Designing a nanobody against a fungal fascin domain protein

A surface that mixes nonpolar side chains with exposed charges poses a double problem: a binder must cover the greasy parts without leaving charged groups stripped of water and unpaired. The target here, a fascin domain-containing protein from Ceratobasidium sp. AG-Ba, offered such a surface, largely on loops. Every structure and binding outcome below came from computation rather than experiment.

Target sequence: MSIQAGTYSLRSVLDPTIFVGTGAVPAIYPPYPAPLRSIEAAYKDAINIQPTTGGYYVLKAHGQFIGYNGTDVKLLPLGGTAVEWAIVEVNGTDVYRLELPNQGKWWMTSGVKYTTIQLVDDDESLSEEWSILPYKF

Starting nanobody: QVQLVESGGGLVQAGGSLRLSCAASGFTFSNIVMAWYRQAPGKEREWVAAIRVATGTSKYADSVKGRFTISRDNAKNTVYLQMNSLKPEDTAVYYCYVLLGDVYWGQGTQVTVSA

Predicted complex (target, then binder):
Amino acid sequence: MSIQAGTYSLRSVLDPTIFVGTGAVPAIYPPYPAPLRSIEAAYKDAINIQPTTGGYYVLKAHGQFIGYNGTDVKLLPLGGTAVEWAIVEVNGTDVYRLELPNQGKWWMTSGVKYTTIQLVDDDESLSEEWSILPYKF
Amino acid sequence: QVQLVESGGGLVQAGGSLRLSCAASGFTFSNIVMAWYRQAPGKEREWVAAIRVATGTSKYADSVKGRFTISRDNAKNTVYLQMNSLKPEDTAVYYCYVLLGDVYWGQGTQVTVSA
């Protein structure tokens, strides 16, 4: 099932007290290209998800595209080229995995709060699985 | 209505073993995740182990790897936590939970490990 355009929160299947967010960042301009982290619910980010014509998705938080540097999932500087992510449903579930297509790398939480969300080789573990929930403050 | 009932807690000496059970009702045991959390006095809840009940795929917190085993019996709608080589640091209330879109918690069972 495809994800409709909208604003969501991402919650870890491994540990449902973990959400995706930047945490506290400097209030500066141009905006800091902060890493995305495993964060508690109170500080979760509103993540805008937009389908592309190729069946992939562009993700934004804080008005910035979500991309990566090395293995770190992070916000890109303003004016950066959007990364197109694959959002793949786990068979027979309402649970998803997020992939950097053609590189076999998946979003992963370590299960430890405030650590950076990493791109890792697929090991089919629960640490790579996410609920995509309508965003609520 | 979703109901989770934990049992099997108690007092045990360090190095001992306990087996916790979580009996579930009010939903179908299919493509769901169930897990164990624990909370020691004055501490935040800590994730312990999780299992996808349909496949048995499981994952453990580093603090319990090699000592604890999560398992399920789908015919009985029950998830277990086998705890071996217990340490005083494992003393906590252990909660079962299930992920059905929302997360549902049991009421917990006390585990106390004496030195």
């Amino acid at each position: 099932m495809s994800i409709q355009a909208g604003t969501y929160s991402l919650r870890s299947v491994l540990d449902p007290t973990i959400f995706v967010g930047t945490g506290a960042v400097p209030a500066i301009y141009p905006p800091y290209p902060a890493p995305l982290r495993s964060i508690e619910a109170a500080y979760k980010d509103a993540i805008n998800i937009q389908p592309t014509t190729g069946g992939y998705y562009v993700l934004k938080a804080h008005g910035q595209f979500i991309g990566y540097n090395g293995t770190d999932v992070k916000l890109l500087p303003l004016g950066g080229t959007a990364v197109e992510w694959a959002i793949v449903e786990v068979n027979g579930t309402d649970v998803y995995r997020l992939e950097l297509p053609n590189q076999g790398k998946w979003w992963m939480t370590s299960g430890v709060k405030y650590t950076t969300i990493q791109l890792v080789d697929d090991d089919e573990s629960l640490s790579e699985e996410w609920s995509i929930l309508p965003y609520k403050f | 209505q979703v109901q989770l009932v934990e049992s099997g807690g108690g007092l045990v000496q360090a190095g001992g073993s306990l087996r916790l059970s979580c009996a579930a009702s009010g939903f179908t045991f299919s493509n769901i995740v169930m897990a164990w959390y624990r909370q020691a006095p004055g501490k935040e809840r800590e994730w312990v182990a999780a299992i996808r009940v349909a496949t048995g795929t499981s994952k453990y917190a580093d603090s319990v790897k090699g000592r604890f085993t999560i398992s399920r019996d789908n015919a009985k709608n029950t998830v277990y936590l086998q705890m071996n080589s217990l340490k005083p640091e494992d003393t906590a209330v252990y909660y079962c939970y299930v992920l059905l879109g929302d997360v549902y918690w049991g009421q917990g069972t006390q585990v106390t490990v004496s030195a």

Numbering is sequential along each chain, with no antibody scheme applied. All mutations were in the nanobody, and each variant was made from and compared with the best so far, called the working design.

At the start, nanobody framework residues Tyr37, Trp47 and Tyr97 of CDR3 met the target's Leu14 to Pro16 stretch. In CDR2, Arg52 formed a salt bridge with target Glu129.

1. Thr57Ile + Leu99Val was predicted to be advantageous and became the working design. In CDR2, Thr57 had only grazed target Glu124 and Leu126, whereas isoleucine rested against Glu124. In CDR3, shortening Leu99 reduced its contact with target Val13 to a light touch there and at Ser131. Neither mutation could be credited separately.

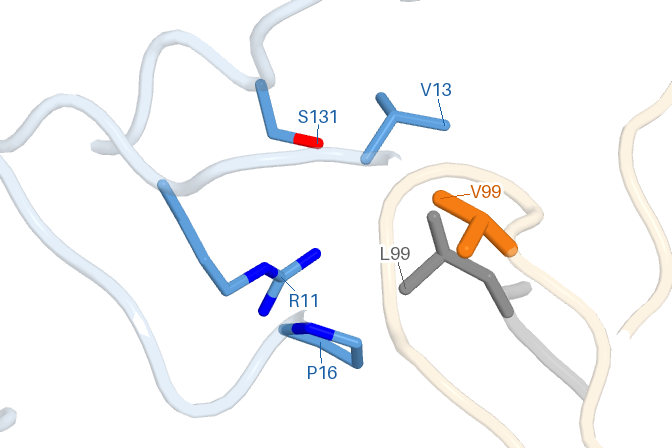
Leu99Val near target Arg11, Val13, Pro16 and Ser131, with the old side chain gray, the new one orange and the target's residues blue. Here and below, any dashes link polar atoms that lie close in one sampled model; the text goes by what most predictions agree on, which may be fewer bonds.

2. Arg52Val + Gly101Phe was predicted to be severely damaging. Arg52 had touched target Leu126 and paired with Glu129, while the backbone of Gly101 in CDR3 had hydrogen-bonded to target Arg11. The variant could not be placed reliably. Valine cannot form a salt bridge, a plausible cause, though the bulky phenylalanine may also have mattered.

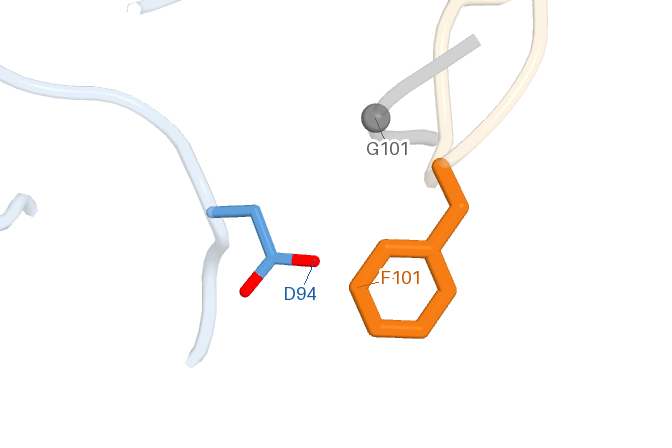
Gly101Phe near target Asp94, with the variant laid onto the earlier design's pose.

3. Gly101Arg alone was predicted to be advantageous and was carried forward. Glycine had offered only its backbone to target Arg11, but arginine reached target Asp94 and formed a salt bridge. Pairing a long, positive side chain with that carboxylate probably explained the gain.

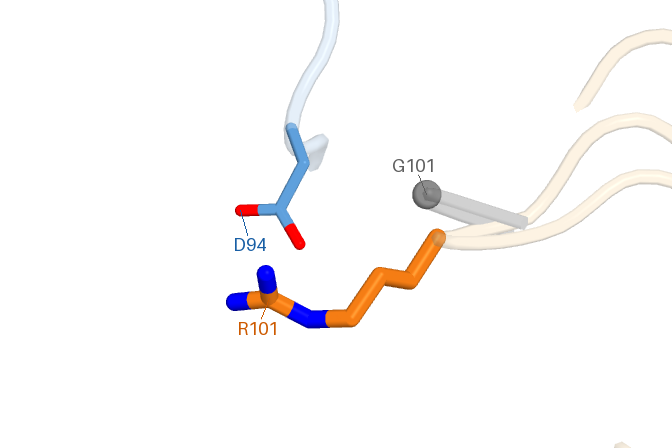
Gly101Arg with target Asp94.

4. For Tyr97Arg, the prediction was heavily damaging. Tyrosine had hydrogen-bonded to the target's Leu14 backbone and lain against Pro16. Arginine kept both interactions and added a bond to the target's Val13 backbone, but nanobody Trp47 lost contact with target Asp15, and Trp105 with Pro16. The extra bond perhaps could not pay for enclosing a charge and disturbing its neighbors.

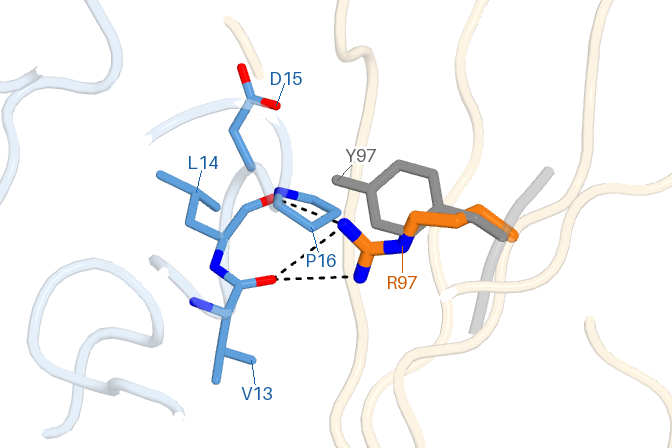
Tyr97Arg beside target Val13, Leu14, Asp15 and Pro16.

5. Val33Met + Val103Gln was predicted to be very damaging. Val33 in CDR1 had sat against target Val13 and Leu126, and Val103 in CDR3 against target Pro16. No dependable complex emerged. Methionine may have been too long, or glutamine too polar, for these small nonpolar contacts.

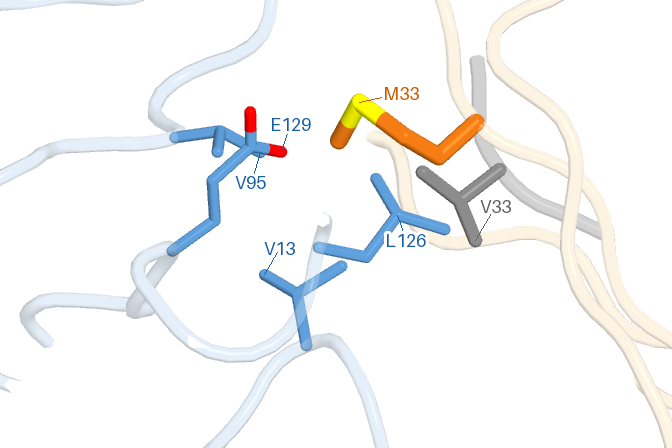
Val33Met among target Val13, Val95, Leu126 and Glu129.

6. Arg52Tyr was predicted to be strongly damaging. The salt bridge to target Glu129 became a hydrogen bond, tyrosine met target Val90, and the nanobody shifted. Its Trp47 and Ala50 gained contact with target Leu126, and its Lys59 with Glu124, but Val33 lost target Val13 and Leu126, and Asn31 lost a backbone bond to target Asn91. The charge pair apparently helped fix the orientation.

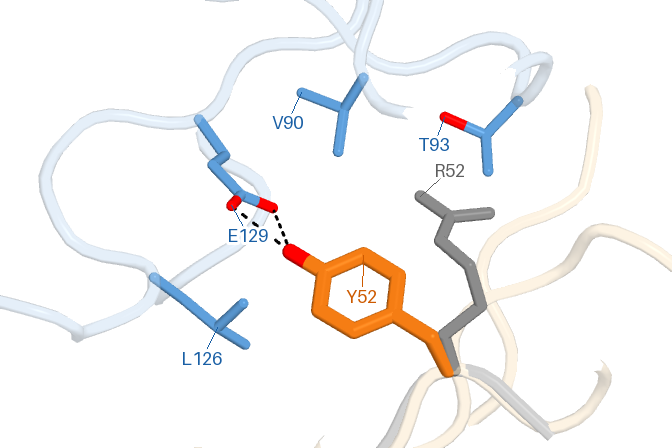
Arg52Tyr near target Val90, Thr93, Leu126 and Glu129, with the old binder laid onto the new pose.

7. With Asn31Asp + Tyr97Glu, the predicted effect was severely damaging. Asn31 in CDR1 and Tyr97 had hydrogen-bonded to the target backbone at Asn91 and Leu14, respectively, and the variant had no trustworthy placement. Either new carboxylate might have been repelled by this acid-rich surface.

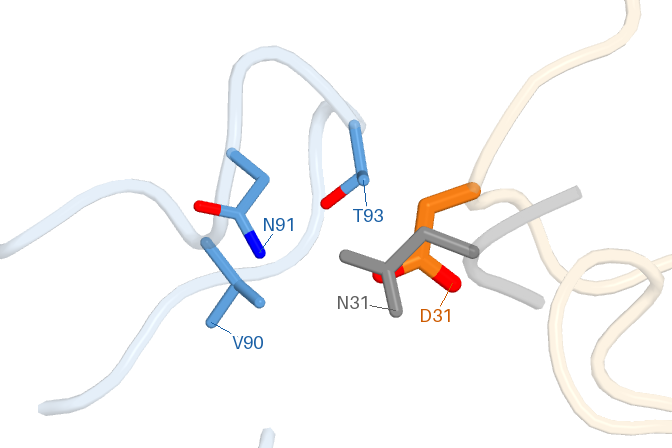
Asn31Asp near target Val90, Asn91 and Thr93.

8. Asn31Arg was predicted to be highly damaging. Arginine gave up the hydrogen bond to the target's Asn91 backbone and only brushed Gly92 and Thr93, although nanobody Trp47 gained a bond to the target's Leu14 backbone. A short, neutral amide seemed to suit this loop better than a long, charged side chain.

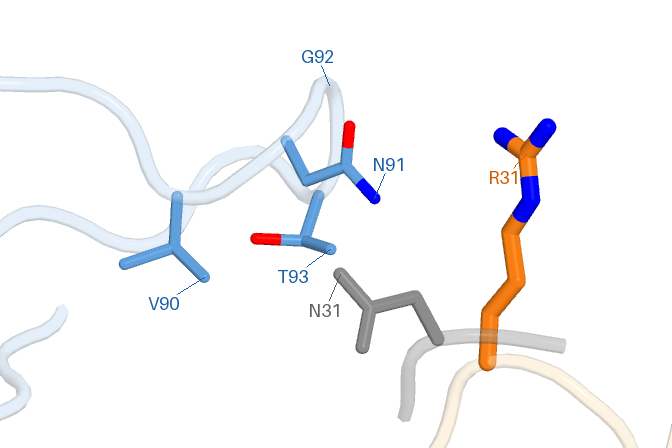
Asn31Arg near target Val90, Asn91, Gly92 and Thr93.

9. Ala54Ser was predicted to be tolerated, leaving the working design unchanged. Neither side chain at this CDR2 position made lasting contact with the target, so the added hydroxyl presumably had little to act on.

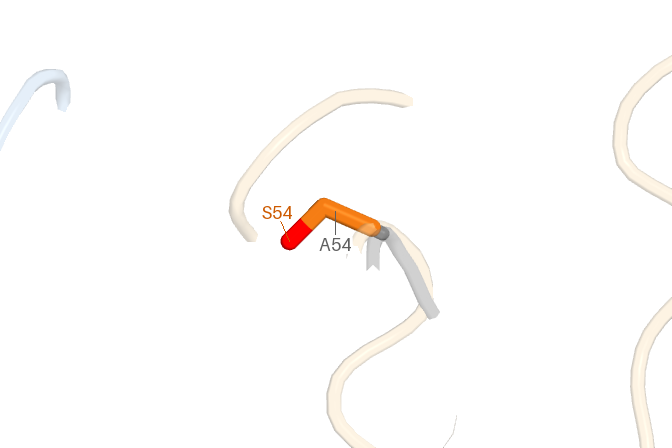
Ala54Ser, with no target residue close enough to be drawn.

10. Arg101Asn + Asp102Tyr was predicted to be damaging. The salt bridge to target Asp94 disappeared, as did the faint contact of Asp102 in CDR3 with target Arg11. Neither replacement engaged the target steadily. Losing the charge pair was a reasonable explanation, but this variant did not isolate it.

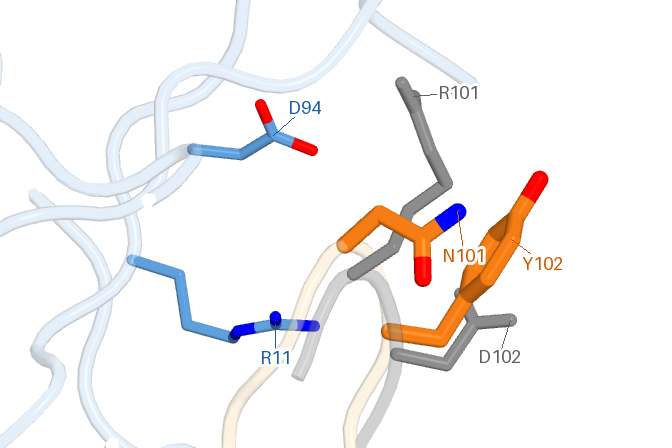
Arg101Asn + Asp102Tyr near target Arg11 and Asp94.

11. Tyr97Ala + Asp102Leu came out as tolerated in the prediction and was not adopted. Neither new residue held a target contact, so the tyrosine's interactions were gone, and nanobody Trp105 left target Pro16. However, nanobody Tyr37 met Pro16, Trp47 bonded to the target's Leu14 backbone, and the Leu100 backbone bonded to target Arg11. These gains may have offset the losses.

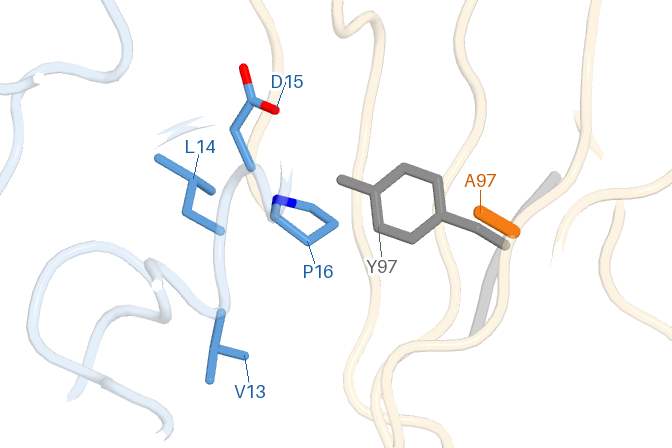
Tyr97Ala beside target Val13, Leu14, Asp15 and Pro16.

12. Ala54Ser + Tyr97Ile was predicted to be advantageous and became the working design. Ser54 still had no steady partner and had made no difference alone, which pointed to Ile97. Isoleucine lost the bond to the target's Leu14 backbone but stayed against Pro16. Nanobody Tyr37, Trp47 and Lys59 gained hydrogen bonds to target Asp15, the Leu14 backbone and Ser127, respectively, while Lys59 lost its packing with Ser127 and Trp105 with Pro16. A smaller nonpolar residue may have let the framework settle while still covering the proline.

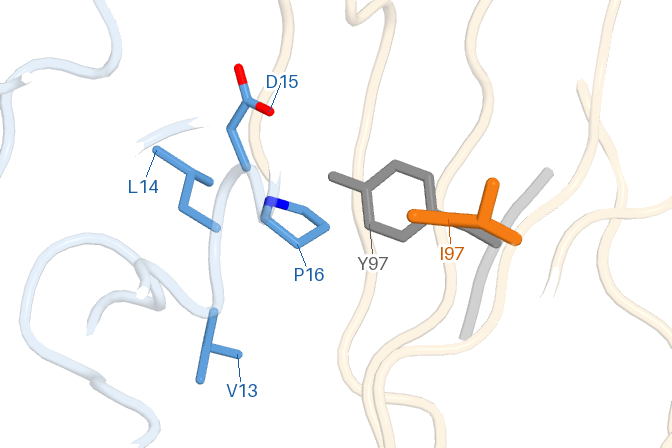
Tyr97Ile beside target Val13, Leu14, Asp15 and Pro16.

13. Val33Ile + Val103Gln was predicted to be badly damaging. The valines had covered target Val13, Leu126 and Pro16, and without them no credible binding arrangement was found. Sharing Val103Gln with variant 5 cast suspicion on a polar group beside the proline, but both variants also enlarged residue 33.

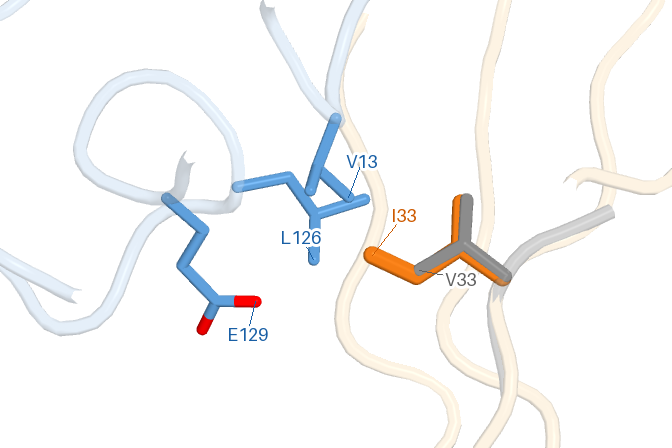
Val33Ile near target Val13, Leu126 and Glu129.

14. Ile32Val was predicted to be advantageous and was kept. This CDR1 position had no consistent target contact before or after, so the contacts did not explain the gain. An indirect effect on loop shape was possible.

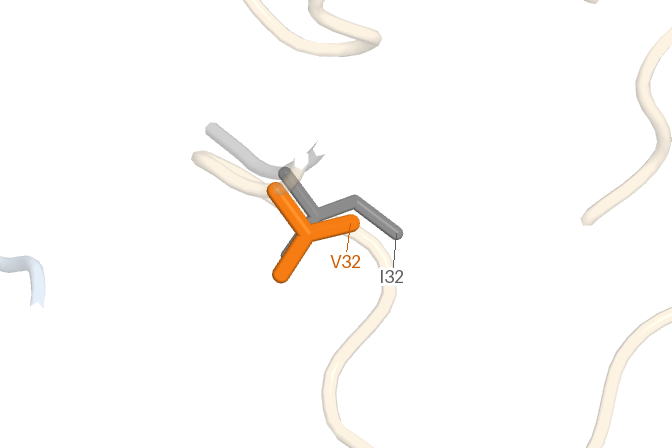
Ile32Val, with no target residue close enough to be drawn.

15. The prediction for Arg52Leu + Arg101Thr was severely damaging. Arg52 had paired with target Glu129, and Arg101 with target Asp94 while its backbone bonded to Arg11. The variant's position on the target was left uncertain. Neutral replacements could form neither salt bridge, though each loss's share was unknown.

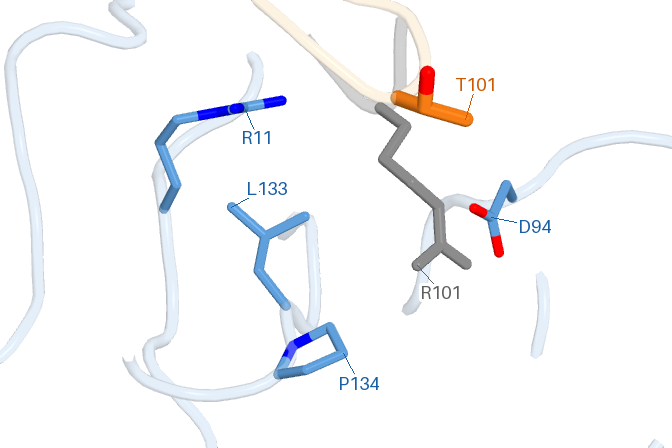
Arg101Thr near target Arg11, Asp94, Leu133 and Pro134, with the variant laid onto the earlier design's pose.

16. Ile57Phe + Val99Phe was predicted to be strongly damaging. Ile57 had by now only skimmed target Glu124 and Leu126, while Val99 lay against target Pro16. The variant could not be positioned convincingly, perhaps because one or both rings were too bulky.

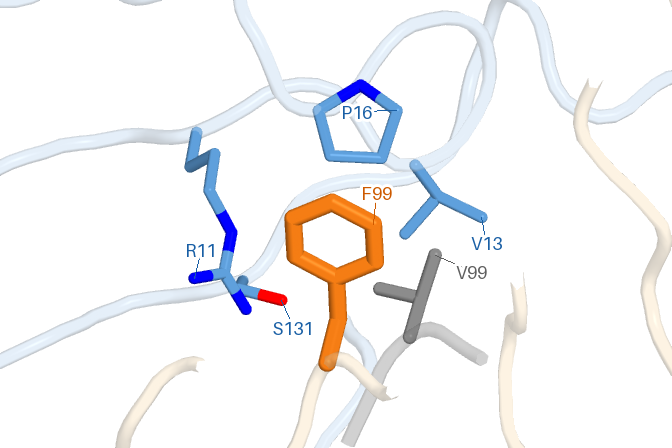
Val99Phe near target Arg11, Val13, Pro16 and Ser131.

17. Arg101Asn + Val103Ile was predicted to be very damaging. Arg101 had engaged target Asp94 and Arg11, and Val103 had nestled against target Arg11 and Pro16. No reliable complex resulted. Asparagine again removed the positive charge, and isoleucine may have added crowding.

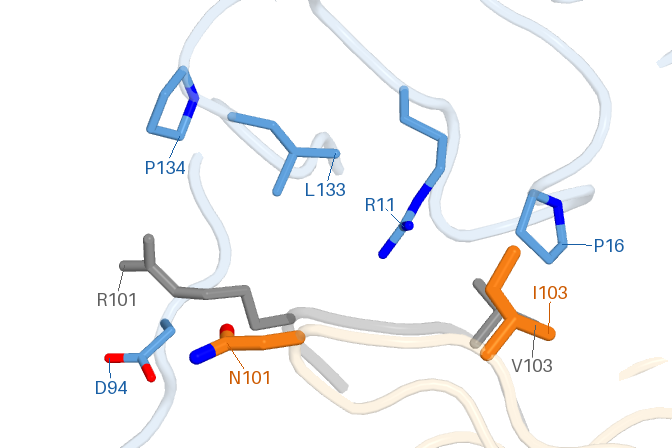
Arg101Asn + Val103Ile near target Arg11, Pro16, Asp94, Leu133 and Pro134.

Variant 14 was the best overall, predicted to be far better than the start and to have a confident interface. It carried Ile32Val + Ala54Ser + Thr57Ile + Tyr97Ile + Leu99Val + Gly101Arg.

Final nanobody: QVQLVESGGGLVQAGGSLRLSCAASGFTFSNVVMAWYRQAPGKEREWVAAIRVSTGISKYADSVKGRFTISRDNAKNTVYLQMNSLKPEDTAVYYCIVVLRDVYWGQGTQVTVSA

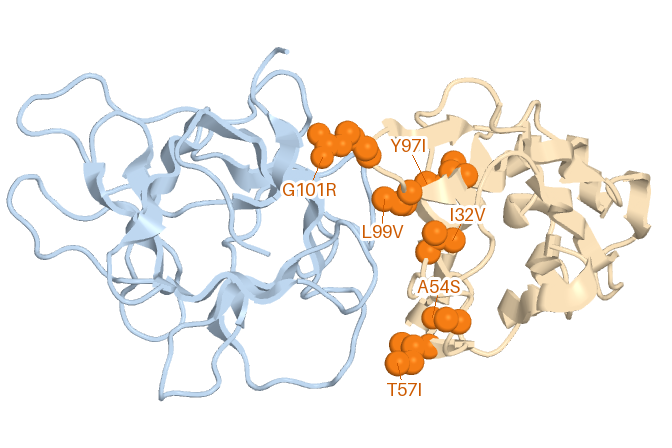
The whole final complex, with the target pale blue, the binder pale orange and side chains that differ from the start as orange spheres.

The predictions favored compact nonpolar contacts held between salt bridges. Nanobody positions 52 and 101 were best filled by arginine, paired with target Glu129 and Asp94. Ile97, Val99 and Val103 covered target Pro16, and Val33 covered target Val13 and Leu126. Framework Tyr37, Trp47 and Lys59, never mutated, hydrogen-bonded to target Asp15, the Leu14 backbone and Ser127, while the CDR3 backbone at 100 and 101 held target Arg11. Neutral Asn31 suited the target loop around Thr93.

The predictions disfavored removing either arginine or putting charge at nanobody positions 31 or 97. Larger or more polar side chains at 33, 57, 99 and 103 also looked risky, although that evidence came only from paired mutations.